The binder, an antibody Fv, covers a patch on an actinomycete acyl carrier protein where two arginines stand among prolines, with an aspartate nearby. The effect of each edit is inferred from predicted complexes, so structures and outcomes alike are computed rather than measured.

Target: MNQTQQPSPSRTDGTDGPAGGHPAGGRPTAGAVTGWVLAFLAELLDVSPDEIDPATPLDELGVDSATVLVMCAGLAAEFGIPVRPRDVLDHFTADAVGEHLSAPLPAGV

Starting design: VH: EVTLKESGPALVKPTQTLTLTCTFSGFSLTTGDVDVGWIRQPPGKALEWLANIHYNDKKYYNPSLKNRLTISKDTSKNQVVLTMTNMDPVDTATYYCAREEDIAFDVWGQGTMVTVSS VL: DIQMTQSPSSLSASVGDRVTITCLASEDISNVLAWYQQKPGKAPKLLIYAADTLQSGVPSRFSGSGSGTDYTLTISSLQPEDFATYYCQQAYIEPYTFGGGTKVEIK

Modelled complex:
């Protein structure tokens, strides 16, 4: 039985699966997030991810408000970050979500 | 150091429009993934969220106060402005502006007390 | 709208006590929950964000836990300076909403 430890070979939960791992410091890369969104859409539409233009507005791909909630849960689980509906709704392409969720935190104290 | 400070009138008559300005420093509302929000607190009562403005100019309003609130920013002056129309004595509260970094309000202004009284 | 039900509304405890405050969301907020401390006459101060992450500069006696709809703030050993009102707040879906607050009094 494999614990929820990271990183470890033979994960039962697939933590090291798609998108090729998490960057150190907790923020995923834009490519990893975009790739996850394309894979999600590909499964939703029963096509290959390569057939989906990452600049296409998500509502043209059949994403409705219920789908947004599923996407948020999936993104949060995959990348270990909180994801809100506004993070998808206000960045409404696979590329825009990728860029938004990979952005570094602003400089502060 | 990140700071925010509220300014505006301390006393407003019923039906008048309240305009509050939040002046901030130590960060910019032109880049980065931050919001500035407004929260109020009637004396002895809980906090109530009013509105947020995101660095990309997306705006979010409490629908319980819809049609009464307008939020805007002037990034050249590091200011956010809240306008609230048709003030009523129940709107008497301390009004705070705060920075939302990520998913929480991490830095708050000191607040400004606004009394609505005839 | 997501209602945040905070309990208890008030409590009294002795210095050194373990204090637990709960916050229930009316629907799943996916750990997008913050805890604030507010002392009389002062602005709120962020303690915990993302349900369990301690804000920089906050003493380690404060901790957050929970998921889904059920969240908890714990003060492991209450200090005299912890006299304050505590608020939970969700930022998952607008409007952002706060709990009703928990006033903590030190005996």
């Amino acid at each position: 039985m494999n614990q929820t430890q990271q990183p470890s070979p033979s994960r039962t939960d697939g933590t090291d699966g798609p998108a090729g791992g998490h960057p150190a410091g907790g923020r995923p890369t834009a490519g990893a997030v975009t790739g996850w969104v394309l894979a999600f859409l590909a499964e939703l539409l029963d096509v290959s991810p390569d057939e989906i233009d990452p600049a296409t507005p998500l509502d043209e791909l059949g994403v409705d408000s219920a789908t947004v909630l599923v996407m948020c849960a999936g993104l949060a689980a995959e990348f270990g970050i909180p994801v809100r509906p506004r993070d998808v709704l206000d960045h409404f392409t696979a590329d825009a979500v990728g860029e938004h969720l990979s952005a570094p935190l602003p400089a502060g104290v | 150091e990140v700071t925010l400070k509220e300014s505006g009138p301390a006393l407003v008559k019923p039906t008048q429009t309240l305009t509050l300005t939040c002046t901030f420093s130590g960060f910019s509302l032109t880049t980065g993934d931050v919001d500035v929000g407004w929260i109020r607190q009637p004396p002895g009562k809980a906090l109530e969220w009013l509105a947020n403005i995101h660095y990309n100019d997306k705006k979010y309003y409490n629908p319980s106060l819809k049609n009464r609130l307008t939020i805007s920013k002037d990034t050249s002056k590091n200011q956010v402005v809240l306008t609230m129309t048709n003030m009523d004595p129940v709107d008497t509260a301390t009004y705070y502006c705060a920075r939302e970094e990520d998913i929480a309000f991490d830095v708050w202004g000191q607040g400004t007390m606004v009394t609505v009284s005839s | 709208d997501i209602q945040m039900t905070q309990s208890p509304s008030s409590l009294s405890a002795s210095v050194g006590d373990r204090v637990t405050i709960t916050c229930l969301a009316s629907e799943d907020i996916s750990n997008v929950l913050a805890w604030y401390q507010q002392k009389p006459g002062k602005a709120p101060k962020l303690l915990i964000y993302a349900a369990d992450t301690l804000q920089s500069g906050v003493p380690s006696r404060f901790s957050g836990s929970g998921s889904g709809t059920d969240y908890t703030l714990t003060i492991s050993s209450l200090q005299p300076e912890d006299f304050a009102t505590y608020y939970c707040q969700q930022a998952y879906i607008e409007p952002y909403t706060f709990g009703g607050g928990t006033k903590v009094e030190i005996k």

Numbering is sequential along each chain. At the start, acidic and tyrosine side chains from both binder chains surround target Arg84 and Arg86. Each round edits the parent, the best design so far.

## Round 1

Heavy-chain Asp33→Phe + light-chain Glu94→Phe replaces a hydrogen-bond partner of target His100 and a salt-bridge partner of target Arg86. Versus the parent, the variant is predicted to bind far worse. No reliable binding position emerges. Losing two carboxylates beside a basic patch may be responsible, but their effects cannot be separated.

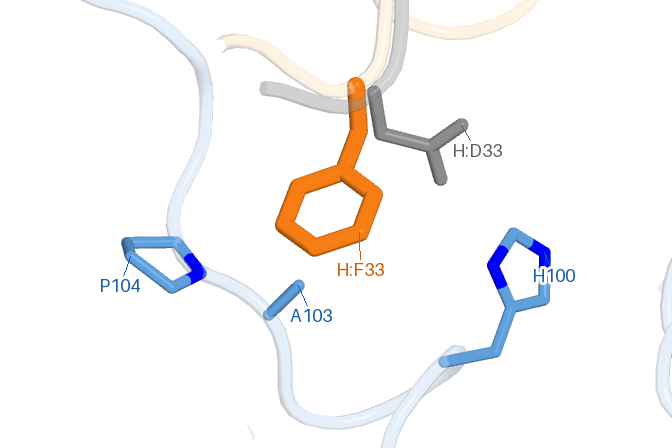
Heavy-chain Asp33→Phe is overlaid on the parent's pose near target His100, Ala103 and Pro104, with the old side chain gray, the new one orange and target residues blue. Each close-up shows one of several predicted models, with close polar atoms joined by dashes; a bond that most other predictions lack is treated as absent in the text.

## Round 2

Heavy-chain Tyr60→Leu + light-chain Tyr96→Phe removes two hydroxyls. The first tyrosine hydrogen-bonds to target Arg86 and Asp90, the second to target Arg84 and Arg86. The pair seems to hurt predicted binding severely. Leu60 still rests against target Arg86 and Phe96 only grazes it. The vanished hydrogen bonds are the likely cost.

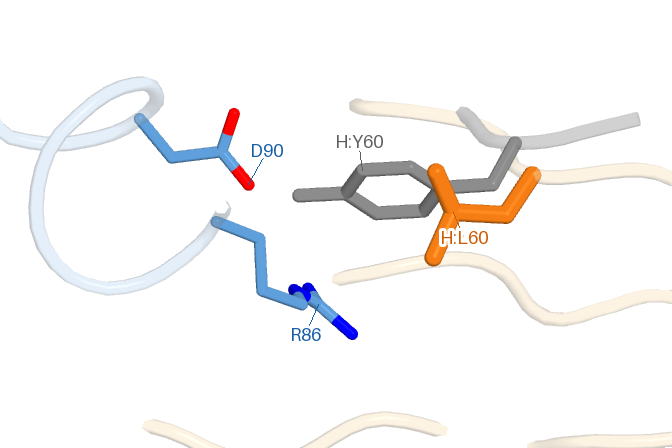
Heavy-chain Tyr60→Leu is shown with target Arg86 and Asp90.

## Round 3

Heavy-chain Asn56→Tyr enlarges a CDR-H2 residue with no consistent target contact. Relative to the parent, the modelled variant probably binds about the same, and it is not kept. The ring reaches target His91 as the binder shifts, but this peripheral contact apparently adds little.

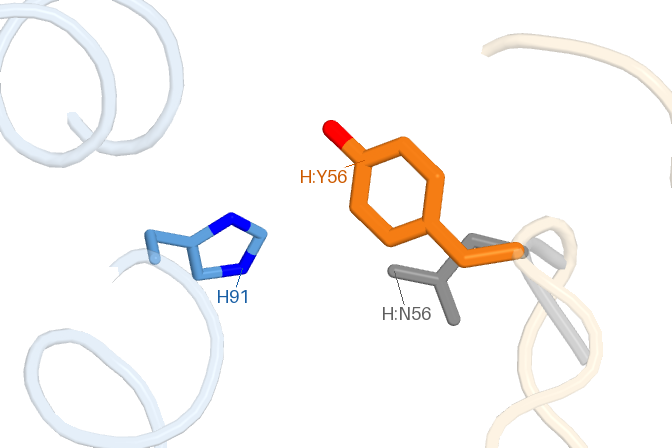
Heavy-chain Asn56→Tyr is shown with target His91.

## Round 4

Heavy-chain Arg99→Leu + light-chain Tyr92→Ile changes an arginine without lasting target contact and a ring lying against target Arg84 and Pro85. Predicted affinity falls sharply, and the binder cannot be placed with confidence. Lost ring packing or an altered CDR-H3 shape could each contribute.

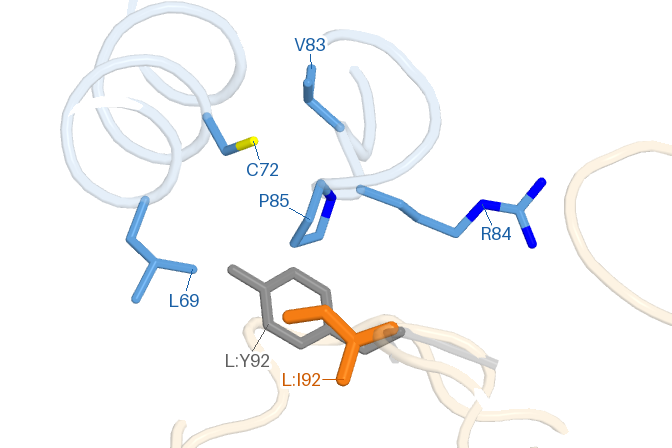
Light-chain Tyr92→Ile is overlaid on the parent's pose near target Leu69, Cys72, Val83, Arg84 and Pro85.

## Round 5

Heavy-chain Ile103→Asn + light-chain Ala91→Ser makes two positions polar. The isoleucine contacts target Pro82 and Arg84, and the alanine's backbone hydrogen-bonds to that arginine. Versus the parent, the variant is expected to bind about equally well, and it is set aside. Ser91 keeps the backbone bond, while Asn103 gains a hydrogen bond to target Arg84, perhaps offsetting the lost proline contact.

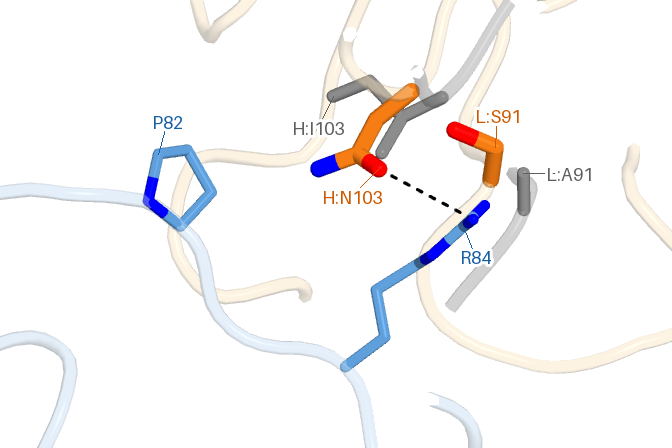
Heavy-chain Ile103→Asn + light-chain Ala91→Ser is shown with target Pro82 and Arg84.

## Round 6

Heavy-chain Asn56→Arg + heavy-chain Asp102→Leu replaces an unengaged asparagine and an aspartate that skims target Arg27 and Leu105. The edits seem to hurt modelled binding greatly. Arg56 only brushes target Asp90 and His91, while Leu102 meets target Leu105 and bonds through its backbone to target Arg84. These contacts do not explain the drop, though a more positive binder may suit this arginine-bearing surface poorly.

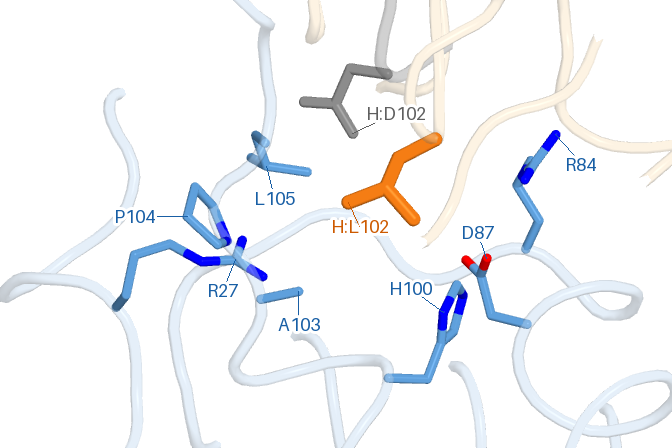
Heavy-chain Asp102→Leu is shown with target residues including Arg27, Arg84 and Leu105.

## Round 7

Light-chain Thr53→Ile alters a CDR-L2 residue outside the interface. Relative to the parent, predicted binding is probably the same, and the edit is dropped. The isoleucine also finds no partner on the target, which likely explains the indifference.

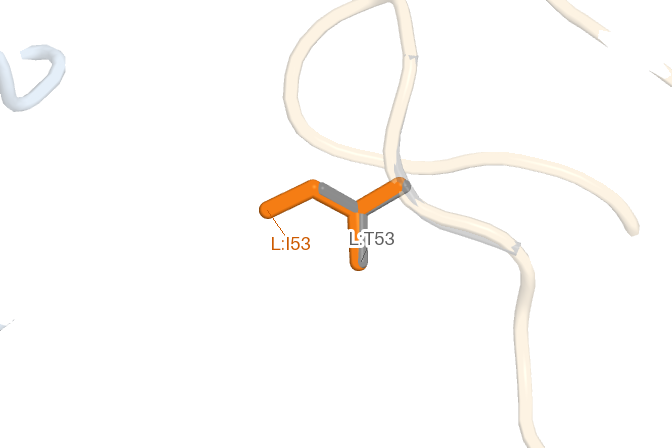
Light-chain Thr53→Ile is shown with the parent overlaid on the new pose and no target residue close enough to draw.

## Round 8

Light-chain Ala91→Leu enlarges the CDR-L3 residue whose backbone bonds to target Arg84. Predicted affinity improves, and the variant becomes the parent. The backbone bond persists as the binder shifts, while heavy-chain Asp33 loses its bond to target His100 and light-chain Glu94 its salt bridge to target Arg86. No new contact accounts for the gain. The leucine may instead help seat the loop.

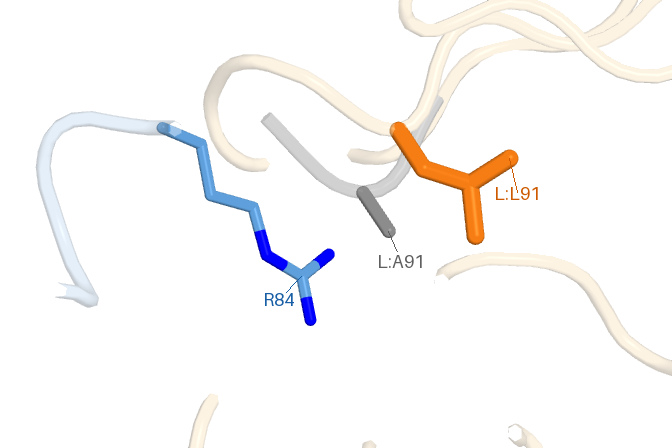
Light-chain Ala91→Leu is shown with target Arg84.

## Round 9

Heavy-chain Ile103→Val + light-chain Tyr92→Phe trims two residues flanking target Arg84, which also touch target Pro82 and Pro85, respectively. Versus the parent, the variant is predicted to bind better, and both edits carry forward. Val103 retains the isoleucine's contacts, and Phe92 adds target Leu69. A ring without a hydroxyl may suit that nonpolar neighbor, although neither edit is tested alone.

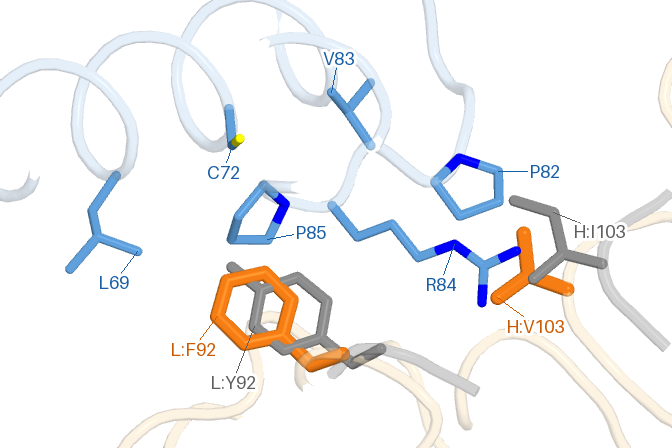
Light-chain Tyr92→Phe + heavy-chain Ile103→Val is shown with target Leu69, Cys72 and Pro82 through Pro85.

## Round 10

Light-chain Phe92→Ser + light-chain Ile93→Leu changes the ring covering target Leu69, Arg84 and Pro85, along with its neighbor on that proline. The pair seems to hurt computed binding badly. Leu93 holds the proline contact, but Ser92 scarcely reaches the target, suggesting that the missing ring is the larger loss.

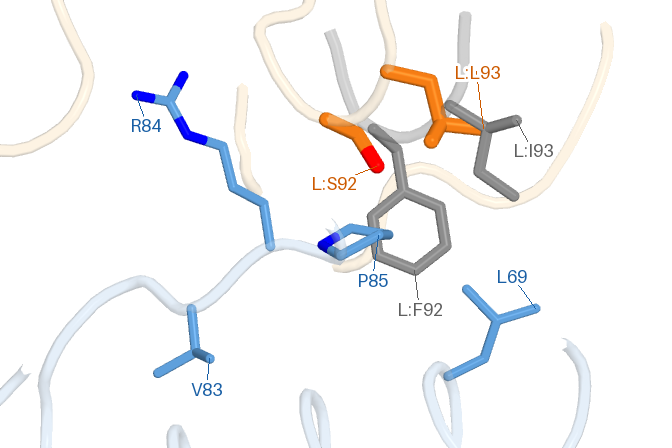
Light-chain Phe92→Ser + light-chain Ile93→Leu is shown with target Leu69, Val83, Arg84 and Pro85.

## Round 11

Light-chain Phe92→Leu alone swaps the same ring for an aliphatic side chain. Relative to the parent, the modelled variant probably binds worse. Leu92 retains target Pro85 but loses Leu69 and Arg84. Hydrophobicity alone appears insufficient, and a broad, flat ring likely spans these residues better.

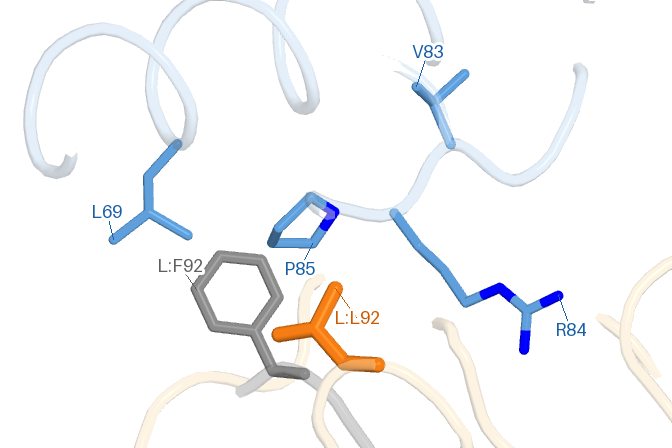
Light-chain Phe92→Leu is shown with target Leu69, Val83, Arg84 and Pro85.

## Round 12

Heavy-chain Thr31→Trp enlarges a CDR-H1 residue that grazes target Pro106. Predicted affinity is essentially unchanged, and the parent stays. The tryptophan lies along target Pro104, Leu105 and Pro106, a stretch near the C-terminus that may be too mobile to reward packing.

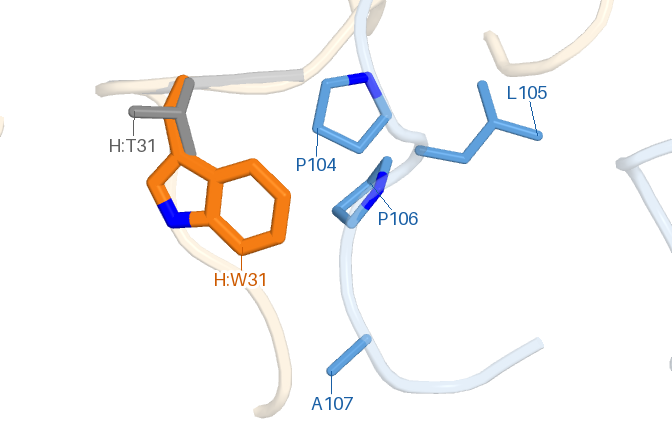
Heavy-chain Thr31→Trp is shown near target Pro104 through Ala107, with the parent overlaid on the new pose.

## Round 13

Heavy-chain Val103→Gly + light-chain Phe92→Ser shrinks the valine on target Pro82 and Arg84 and the ring on target Leu69, Arg84 and Pro85. Versus the parent, the variant is expected to bind far worse. Both replacements make only glancing contact, probably leaving target Arg84 poorly enclosed despite contacts gained elsewhere.

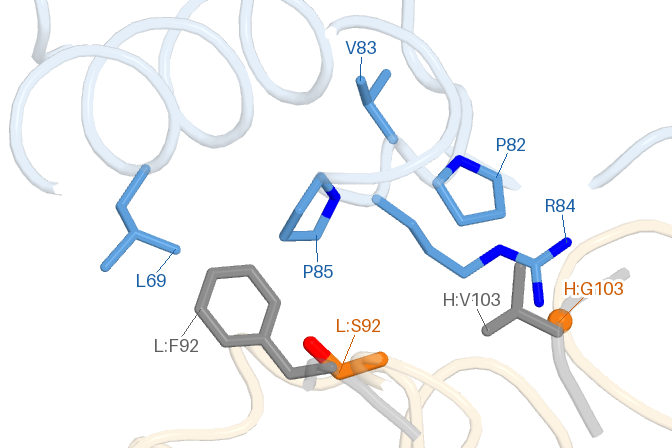
Light-chain Phe92→Ser + heavy-chain Val103→Gly is shown with target Leu69 and Pro82 through Pro85.

## Round 14

Heavy-chain Asp35→Glu + light-chain Asn31→Leu lengthens a salt-bridge partner of target Arg86 and replaces an unengaged CDR-L1 residue. The pair seems to help predicted binding and enters the parent. The binder adopts a different pose, in which Glu35 preserves the salt bridge and Leu31 nestles against target Ala76, Gly80, Ile81 and Pro82. Covering this nonpolar patch plausibly helps, but the longer acid may contribute too.

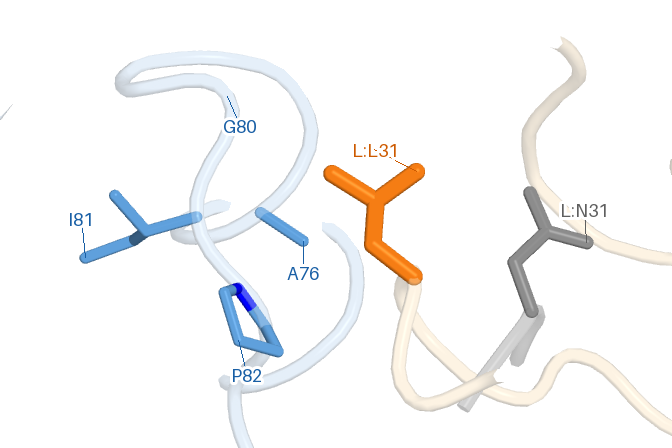
Light-chain Asn31→Leu is shown with target Ala76, Gly80, Ile81 and Pro82.

## Round 15

Heavy-chain Val103→His + light-chain Tyr96→Asp replaces a valine against target Arg84 and a tyrosine hydrogen-bonded to target Arg84 and Arg86. Computed affinity is reduced. His103 contacts target Pro82 and hydrogen-bonds to target Arg84, but Asp96 makes no stable contact. Despite its complementary charge, aspartate is probably too short to stand in for the tyrosine.

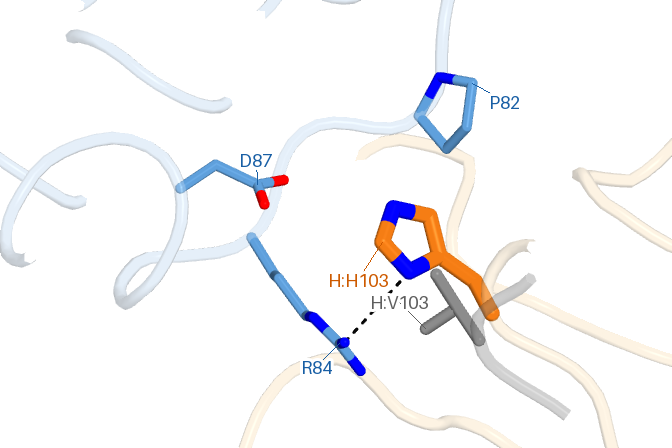
Heavy-chain Val103→His is shown with target Pro82, Arg84 and Asp87.

## Round 16

Heavy-chain Val34→Ile adds a carbon to a CDR-H1 residue with no regular target partner. Relative to the parent, modelled binding is probably the same, so valine stays. The isoleucine is equally unengaged, consistent with a neutral exchange.

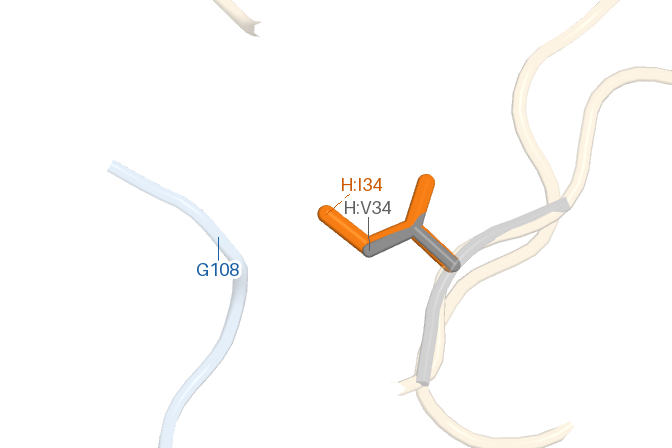
Heavy-chain Val34→Ile is shown near target Gly108, with the parent overlaid on the new pose.

## Round 17

Light-chain Asp52→Ser removes a CDR-L2 charge that has no persistent contact with the target. The edit seems not to matter for predicted binding and is not retained. Serine gains no contact, and the position likely lies too far from the central arginines for its charge to count.

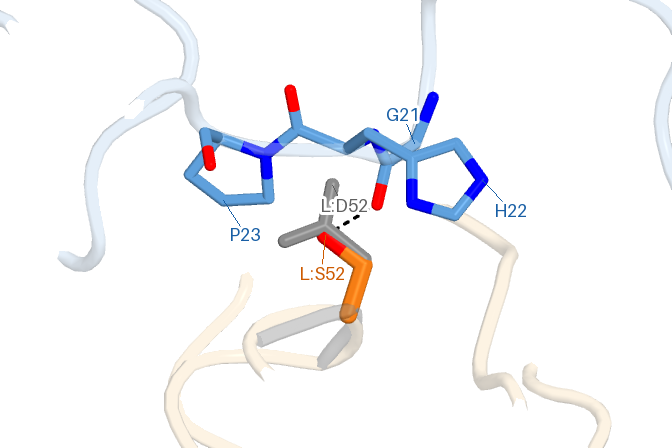
Light-chain Asp52→Ser is shown near target Gly21, His22 and Pro23, with the parent overlaid on the new pose.

## Round 18

Heavy-chain Gly32→Lys + light-chain Ile93→Leu changes a noncontacting glycine and the isoleucine on target Pro85. Predicted affinity is about unchanged, and the parent stands. The lysine finds no partner and the leucine keeps the proline contact, suggesting that either aliphatic side chain serves there.

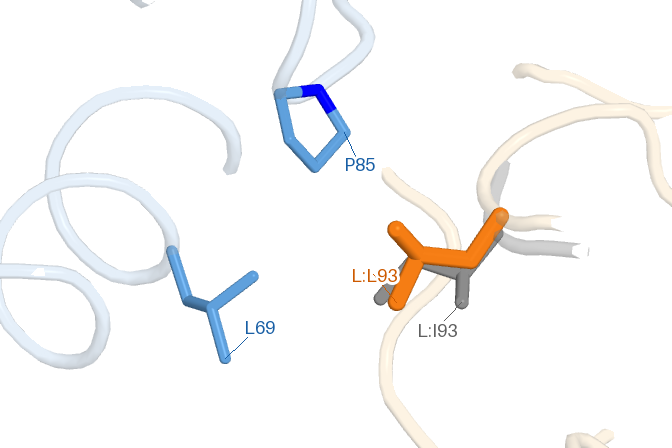
Light-chain Ile93→Leu is shown with target Leu69 and Pro85.

## Resulting design and target preferences

Best design overall: VH: EVTLKESGPALVKPTQTLTLTCTFSGFSLTTGDVEVGWIRQPPGKALEWLANIHYNDKKYYNPSLKNRLTISKDTSKNQVVLTMTNMDPVDTATYYCAREEDVAFDVWGQGTMVTVSS VL: DIQMTQSPSSLSASVGDRVTITCLASEDISLVLAWYQQKPGKAPKLLIYAADTLQSGVPSRFSGSGSGTDYTLTISSLQPEDFATYYCQQLFIEPYTFGGGTKVEIK

It carries heavy-chain Asp35→Glu + Ile103→Val and light-chain Asn31→Leu + Ala91→Leu + Tyr92→Phe. Its interface is modelled with confidence, and it is predicted to bind far better than the start.

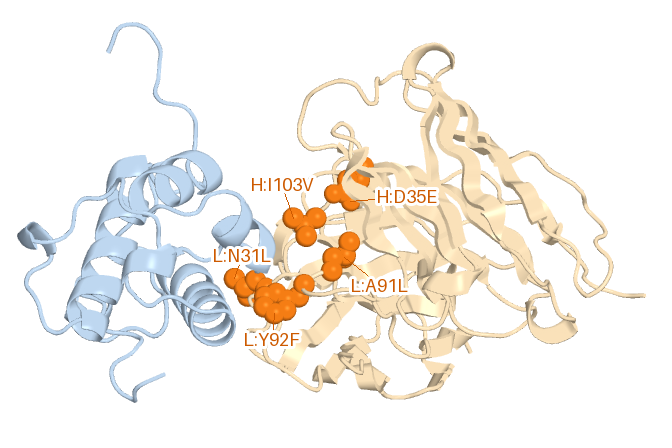
The whole final complex is shown with the target pale blue, the binder pale orange and side chains that differ from the start as orange spheres.

The predictions favor a polar center of acids and tyrosines. Heavy-chain Glu100 pairs with target Arg84, heavy-chain Glu35 and Tyr60 engage target Arg86, and light-chain Tyr96 bonds to both arginines. Nearby, heavy-chain Lys58 pairs with target Asp90. The salt bridge from light-chain Glu94 appears less essential, since several variants lose it without a predicted penalty.

Around this center, the predictions favor nonpolar packing: an aromatic ring at light-chain 92 across target Leu69, Arg84 and Pro85, and an aliphatic residue at light-chain 93. Leucine is favored at light-chain 91, although its contact is through the backbone. Light-chain Leu31, on the patch around target Ile81, and heavy-chain Val103, on target Arg84, are supported only as parts of paired edits.

The predictions disfavor shrinking light-chain 92, as well as combinations that remove the central tyrosines or trade acids near the interface for hydrophobic residues. Extra aromatic bulk at the rim brings no predicted gain.